Scientist: A phenylalanine on one of the target's helices is ringed by binder side chains, and a histidine-rich patch lies along the same face. The target is a bacterial DUF2249 domain-containing protein, and the binder is a 93-residue minibinder.

Target: MPNQELDLRAIPHGQRHGLVFAAFDELKLNESFVLVNDHDPNPLRMQMDFMRHGQLGWEYLERGPEAFRVKISRVAEARGKDGK

Starting binder: SNLEEYTPEELAKNVKKIIKTIKNAKKIIKEKKKALKKKKKDDDDAEEEISEIEDNLEMIKTFKKFLKENKERIIEVVKDPKLLKELEKILKQ

Co-folded model of the target and the binder:
Amino acid sequence: MPNQELDLRAIPHGQRHGLVFAAFDELKLNESFVLVNDHDPNPLRMQMDFMRHGQLGWEYLERGPEAFRVKISRVAEARGKDGK
Amino acid sequence: SNLEEYTPEELAKNVKKIIKTIKNAKKIIKEKKKALKKKKKDDDDAEEEISEIEDNLEMIKTFKKFLKENKERIIEVVKDPKLLKELEKILKQ
Repeated sequence: MPNQELDLRAIPHGQRHGLVFAAFDELKLNESFVLVNDHDPNPLRMQMDFMRHGQLGWEYLERGPEAFRVKISRVAEARGKDGK
Repeated sequence: SNLEEYTPEELAKNVKKIIKTIKNAKKIIKEKKKALKKKKKDDDDAEEEISEIEDNLEMIKTFKKFLKENKERIIEVVKDPKLLKELEKILKQ
């Protein structure tokens, strides 16, 4: 069970969302990681909710002021290979 | 591929939500860019503004790509003429 953190604050802009999707796509059912960000990652959540419909678990562990921490989980199997 | 998992009703609802989300994100970007012009480059608040701008831009790009790639299916399923007009407007930008 990875409790690994993916800290977006250390990643250049433009590469952030792609890395989160890649990490999510590697998750097996019920596996998770912790996303760390300098602001509420609501745009990313909306994007993932839509692009990985029905697969995403999203739980805020910390809501600022210094950092946002979100537990991102796979709660259902991917539907198709190209669906990622 | 995950797009085929939406029923017509779900697709219509999500298209409306996506368009609203894009419109709101463009407003946020405009506001954040204006605020950024008033800040020094090395300001910690400036970095947060940049991060928020970039997050919204990445989301908009993804959602517009989805709408563009699925335009024909959306037109077949969505019955709301106001929504279809907004779709055309968003895709022109």

Colleague: That is the target's Phe50. The binder's second helix runs from it to the target's His13, His17 and His39. All structures and outcomes here are computed, not measured.

Scientist: In the first trial, is the binder predicted to bind better with Leu83Val?

Colleague: Yes, better. Neither side chain, in the binder's third helix, makes steady contact with the target, so the contacts don't explain the gain. Val83 enters the running best.

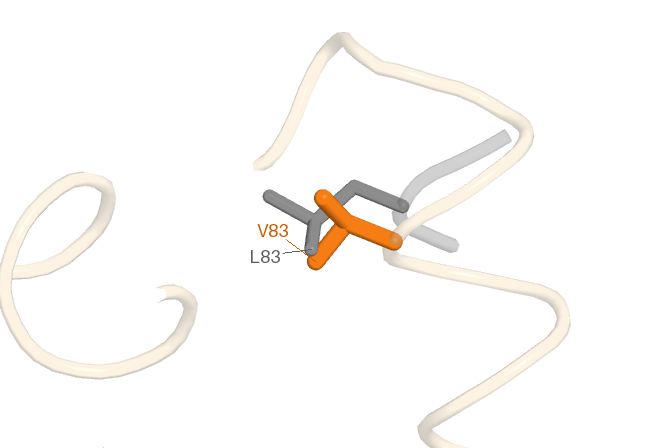
Leu83Val has no target residue close enough to draw; close-ups show old side chains in gray, new ones in orange and target residues in blue. Only one of the repeated predictions is pictured each time, with dashes for its possible hydrogen bonds; some don't hold up in repeat predictions, and the text doesn't count them.

Scientist: Would swapping the running best for the Asn56Tyr variant improve our hit?

Colleague: No, a predicted setback. Asn56, in the second helix, only grazes the target's Pro43. Tyrosine rests against it, but the binder's Ile50 loses the target's His13, and its Glu58 loses a hydrogen bond to the target's Gly14 backbone. The bulky ring may shift the helix.

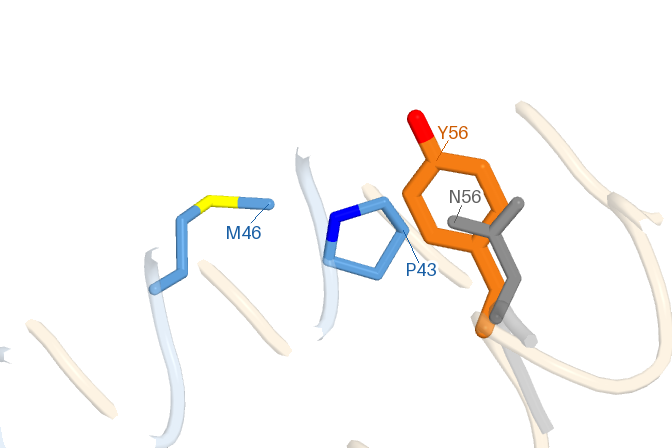
Asn56Tyr with the target's Pro43 and Met46.

Scientist: How would you describe the impact of Glu10Gln with Asn56Pro?

Colleague: Strongly negative, most likely, and the binder can't be placed reliably. Glu10, in the first helix, has no steady target contact. Proline lacks the backbone NH a helix needs, so I suspect Pro56, though this trial doesn't separate the mutations.

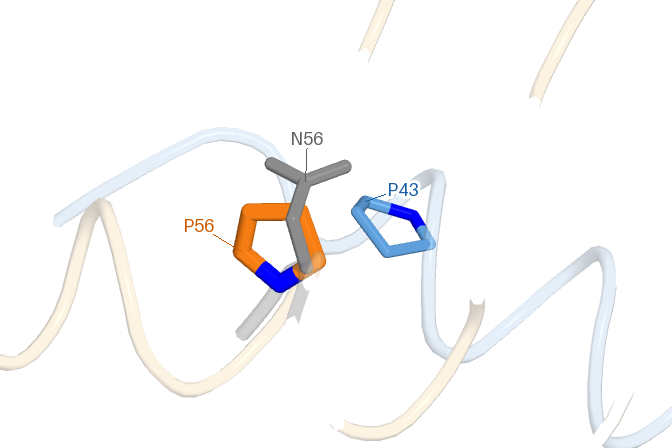
Asn56Pro with the target's Pro43.

Scientist: What are Glu47Asp and Ser51Glu together likely to do to binding?

Colleague: Likely diminish it greatly. In the second helix, shortening Glu47 loses its hydrogen bond to the target's His13. Ser51 hydrogen-bonds to the target's Arg16 and Asp38; glutamate forms a salt bridge with Arg16 but puts negative charge beside Asp38. Either mutation could be responsible.

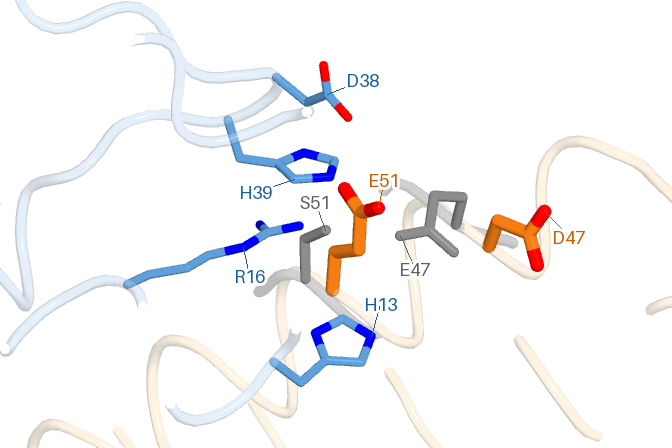
Ser51Glu and Glu47Asp with the target's His13, Arg16, Asp38 and His39.

Scientist: Give a verdict on Phe63His: tighter, looser, or the same?

Colleague: Much looser, by prediction. Phe63, further along that helix, lies against the target's Gln47 and Phe50. With histidine, no dependable arrangement emerges. A smaller, polar ring presumably suits this greasy patch poorly.

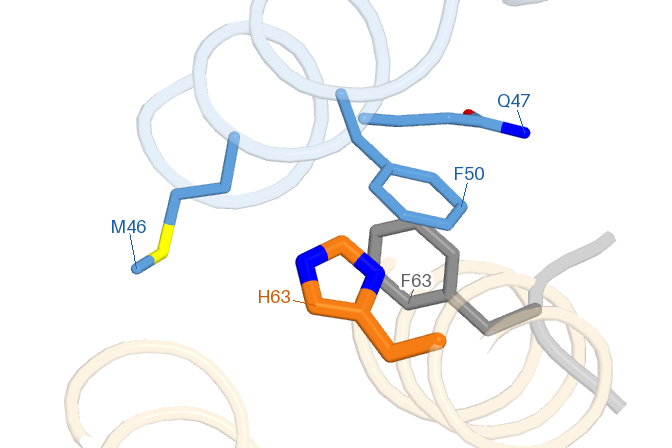
Phe63His with the target's Met46, Gln47 and Phe50.

Scientist: Does the binder do better with Glu58Val?

Colleague: No, it's predicted to be far worse. The binder's Glu58 hydrogen-bonds to the target's backbone at Gly14 and His17, where a helix begins and a carboxylate is typically welcome. Valine still touches His17 but can't make those bonds. The binder's Ser51 also loses its bond to the target's Asp38.

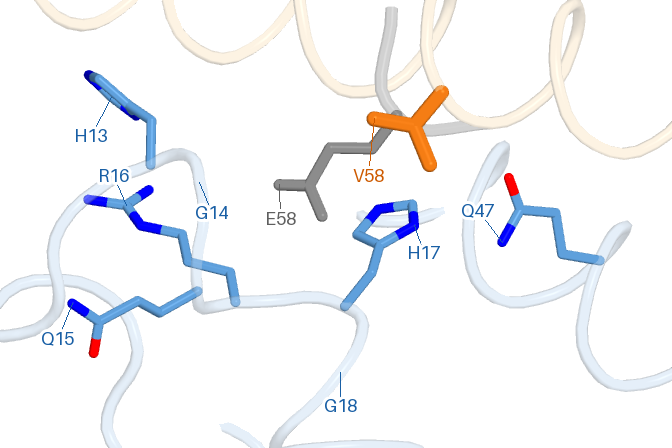
Glu58Val with the target's His13 through Gly18 and Gln47.

Scientist: Would the Glu47Lys variant improve on the running best?

Colleague: No, a setback in the predictions. The binder's Glu47 sits near the target's like-charged Asp38, but lysine finds no steady partner and gives up the hydrogen bond to the target's His13. That bond may be worth more than relieving the repulsion.

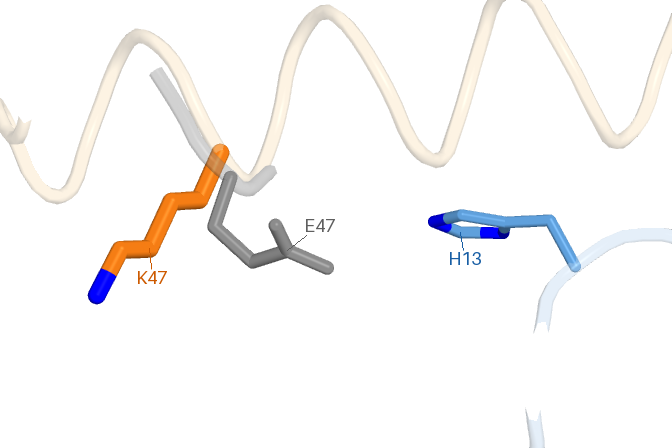
Glu47Lys with the target's His13.

Scientist: What's the impact of Met59Tyr with Phe66Tyr?

Colleague: Very negative, most likely. The binder's Met59 nestles against the target's Pro43 and Met46; tyrosine keeps Pro43 but trades Met46 for His17 and Leu44. The binder's Thr21 loses Met46 too, while Tyr66 keeps its contact with the target's Phe50. Crowding at 59 is plausible, but isn't isolated.

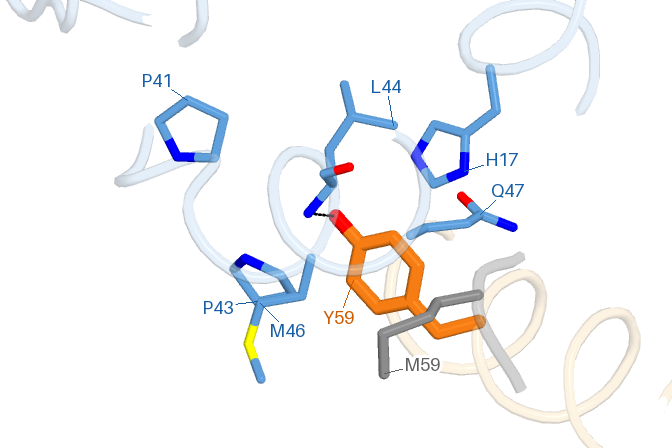
Met59Tyr with the target's His17, Pro43, Leu44 and Met46.

Scientist: What's Glu54Asp likely to do?

Colleague: Likely enhance binding. This second-helix residue stays against the target's His13 and adds a hydrogen bond to its Gly14 backbone. The binder's Asp55 and Glu58 gain backbone bonds to the target's Leu44 and Arg16, respectively. The shorter acid seems to let the helix settle closer, and Asp54 is carried forward.

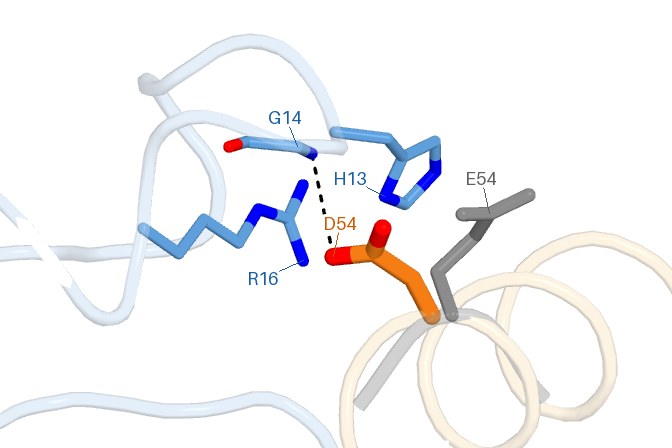
Glu54Asp with the target's His13, Gly14 and Arg16.

Scientist: Your verdict on Glu47Lys with Asp54Ser?

Colleague: Predicted to be much looser. Lys47 again lacks the bond to the target's His13. Ser54 touches His13, but the backbone bonds to the target's Gly14 from this position, Leu44 from Asp55 and Arg16 from Glu58 disappear. Lysine is already unfavorable alone, so serine's share is uncertain.

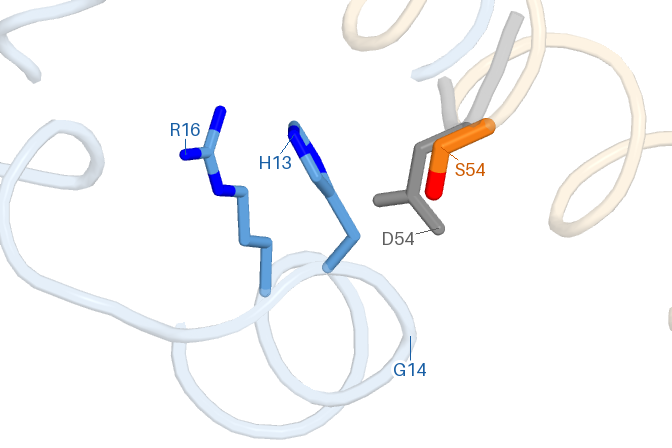
Asp54Ser with the target's His13, Gly14 and Arg16.

Scientist: Is binding better with Glu52Arg and Asp54Gly?

Colleague: No, far worse as modelled. Arg52 leans on the target's His39, as glutamate does, but Gly54 has no steady contact. The binder's Asp55 also loses its hydrogen bond to the target's His17 and its snug fit against His39. Glycine may loosen the helix, though arginine could contribute.

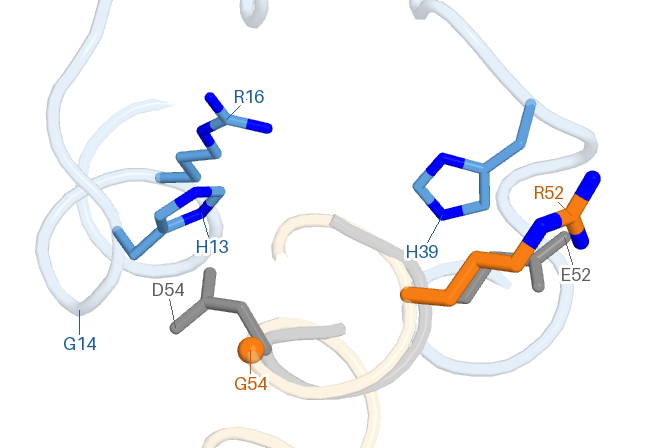
Asp54Gly and Glu52Arg with the target's His13, Gly14, Arg16 and His39.

Scientist: Would switching to Asp54Tyr improve our hit?

Colleague: No, we'd expect a setback. Tyrosine keeps contact with the target's His13 but drops the Gly14 bond, and the binder's Ser51 and Glu58 lose their bonds to the target's Arg16. Merely touching His13 appears insufficient.

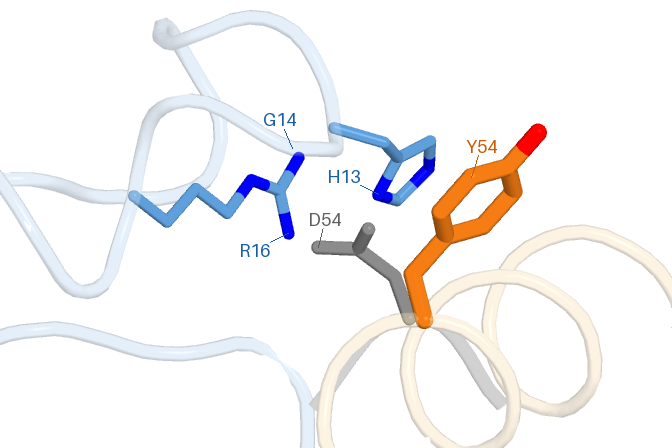
Asp54Tyr with the target's His13, Gly14 and Arg16.

Scientist: How would you describe the impact of Glu48Val with Thr62Ser?

Colleague: Positive, most likely. In the second helix, Glu48 only brushes the target's Asp38 and His39, whereas valine sits against Asp38 without a like charge. Ser62 keeps threonine's hydrogen bond to the target's Gln47 and gives up contact with the target's Met51, which the binder's Phe63 picks up. Neither mutation can be credited alone, and both join the running best.

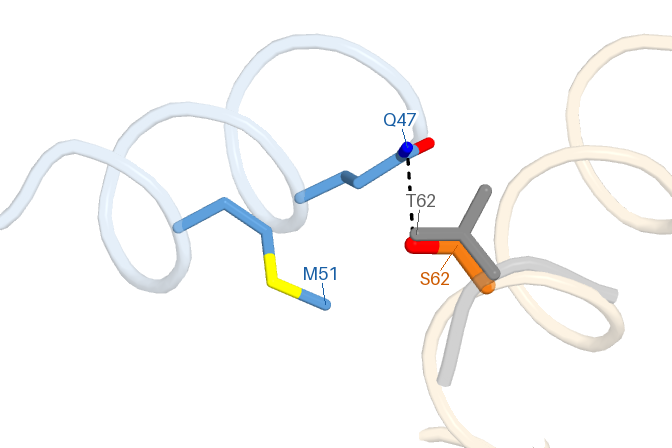
Thr62Ser with the target's Gln47 and Met51.

Scientist: What are Ser51Gly and Glu58Gln likely to do?

Colleague: Likely diminish binding. Glycine has no hydroxyl for the target's Arg16 and Asp38. Glutamine, though glutamate's size, loses the bonds to the target's Gly14, Arg16 and His17 backbone and merely rests on His17. That suggests charge matters at 58, although both mutations remove bonds.

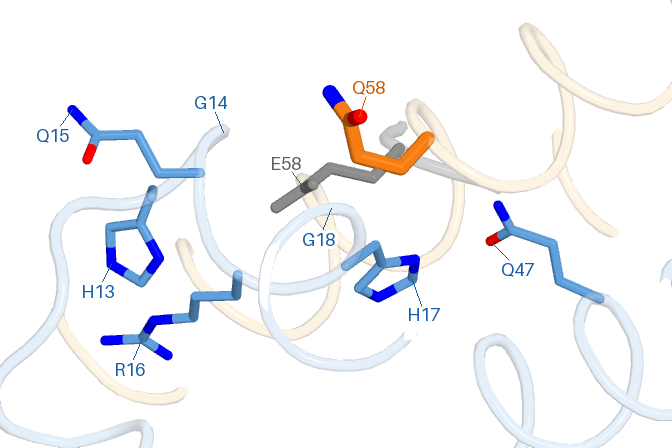
Glu58Gln with the target's His13 through Gly18 and Gln47.

Scientist: Tighter, looser or the same with Tyr6Arg and Asp55Gln?

Colleague: Far looser, the predictions say, with no trustworthy placement. Tyr6, in the binder's opening loop, covers the target's Phe50 and His53. Asp55 hydrogen-bonds to the target's His17, His39 and Leu44 backbone. Losing either the ring or the compact acid could be costly.

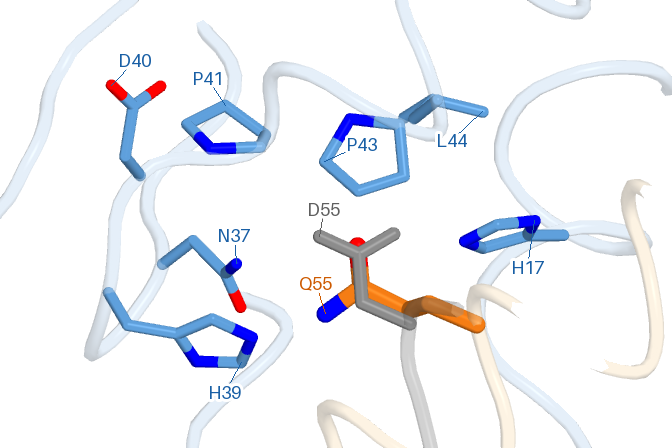
Asp55Gln with the target's His17, His39, Pro43 and Leu44.

Scientist: Does Asp55Gln with Phe63Lys bind better?

Colleague: No, it's predicted to be much worse, and the binder's position is again uncertain. Besides altering the acid between the target's histidines, this puts a charge where phenylalanine meets the target's Gln47, Phe50 and Met51. Position 63 is already sensitive to histidine, so I can't blame glutamine alone.

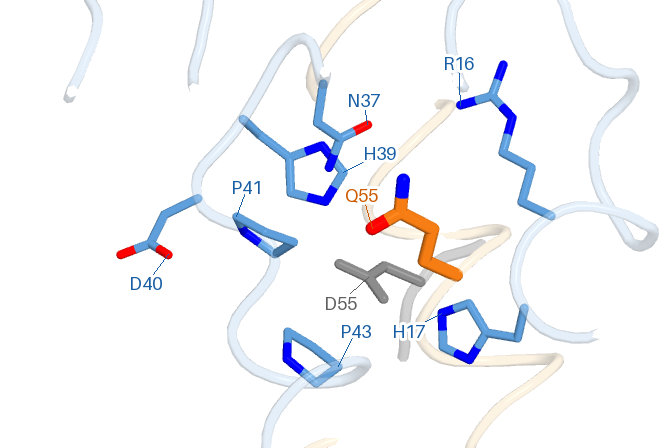
Asp55Gln, laid onto the earlier design's pose, with the target's His17, His39 and Pro43.

Scientist: Would Tyr6Phe with Glu58Asp improve on the running best?

Colleague: No, a computed setback. Phe6 keeps the ring contacts with the target's Phe50 and His53. Asp58 keeps the charge but loses the backbone bonds to the target's Gly14, Arg16 and His17, and the binder's Ser62 loses its bond to the target's Gln47. Aspartate is probably too short, though it isn't tested alone.

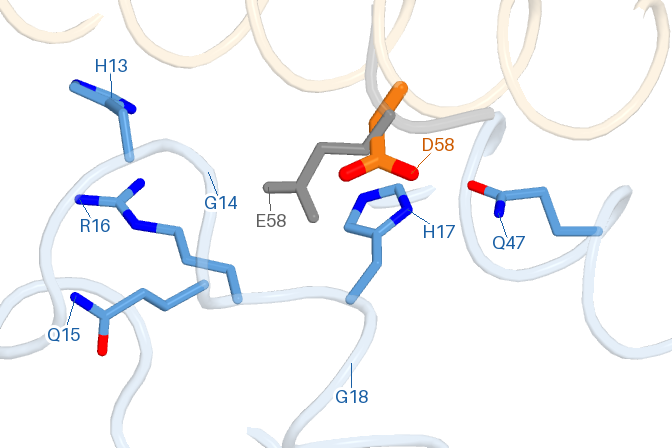
Glu58Asp with the target's His13 through Gly18 and Gln47.

Scientist: What's the impact of Asp54Tyr now that Val48 and Ser62 are present?

Colleague: Negative, most likely. Tyrosine again touches the target's His13 without bonding to Gly14. The binder's Asp55 loses its bond to the target's Leu44, and its Val48 and Asn56 lose contact with the target's Asp38 and Pro43, respectively. The ring seems to unsettle this stretch of helix.

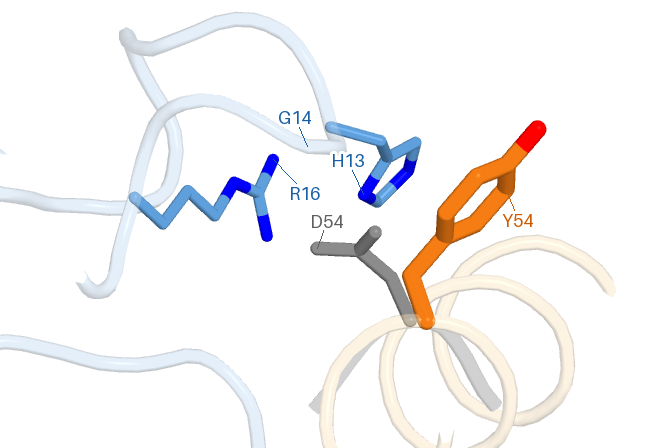
Asp54Tyr with the target's His13, Gly14 and Arg16.

Scientist: What are Asp55Asn and Glu58Leu likely to do?

Colleague: Likely diminish binding severely, leaving no reliable model of the complex. Asparagine keeps aspartate's shape without its charge, and leucine's side chain can't hydrogen-bond. Removing both acids around the target's His17 probably dismantles the polar network, but their shares can't be separated.

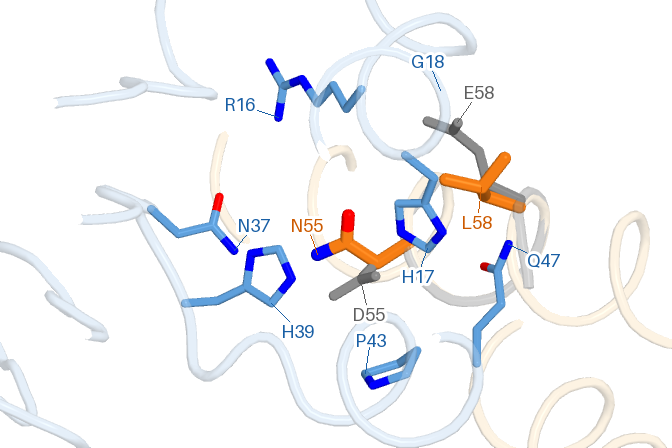
Asp55Asn and Glu58Leu, laid onto the earlier design's pose, with the target's Arg16, His17, His39 and Pro43.

Scientist: Which design comes out best overall?

Colleague: The one with Leu83Val, Glu54Asp, Glu48Val and Thr62Ser. It's predicted to bind far better than the start, with a confidently modelled interface.

Final binder: SNLEEYTPEELAKNVKKIIKTIKNAKKIIKEKKKALKKKKKDDDDAEVEISEIDDNLEMIKSFKKFLKENKERIIEVVKDPKVLKELEKILKQ

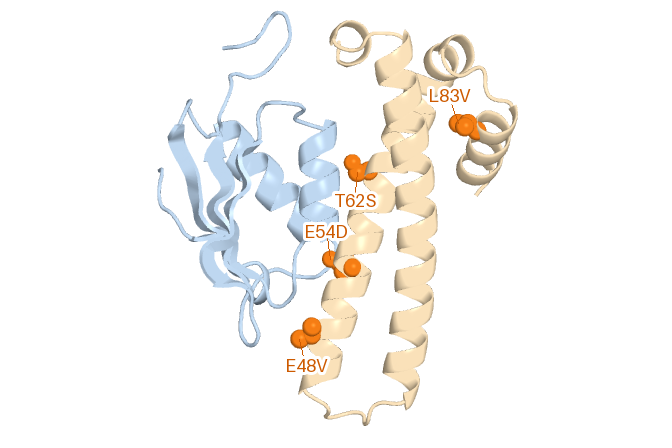
The final complex, with the target pale blue, the binder pale orange and side chains differing from the start as orange spheres.

Scientist: So what does this target want from a binder?

Colleague: At the histidine-rich end, the predictions favor acids of particular lengths: a short Asp54 for the target's Gly14 backbone, Asp55 between its His17 and His39, and a longer Glu58 reaching its backbone at Gly14, Arg16 and His17. A small hydroxyl at binder position 51 bridges the target's Arg16 and Asp38. The evidence for 51 and 55 comes only from paired mutations.

At the other end, they favor hydrophobic cover: the binder's Tyr6, Ile18, Phe63 and Phe66 around the target's Phe50, and a flexible Met59 over its Pro43 and Met46. Val48 beside the target's Asp38 and Ser62 bonding to its Gln47 are favored as a pair.

They disfavor tyrosine at binder positions 54 and 56, lysine at 47, a polar replacement for Phe63 and loss of the acid at 58. Proline or glycine within the second helix and an extra acid facing the target's Asp38 also look risky, though each appears only alongside another mutation.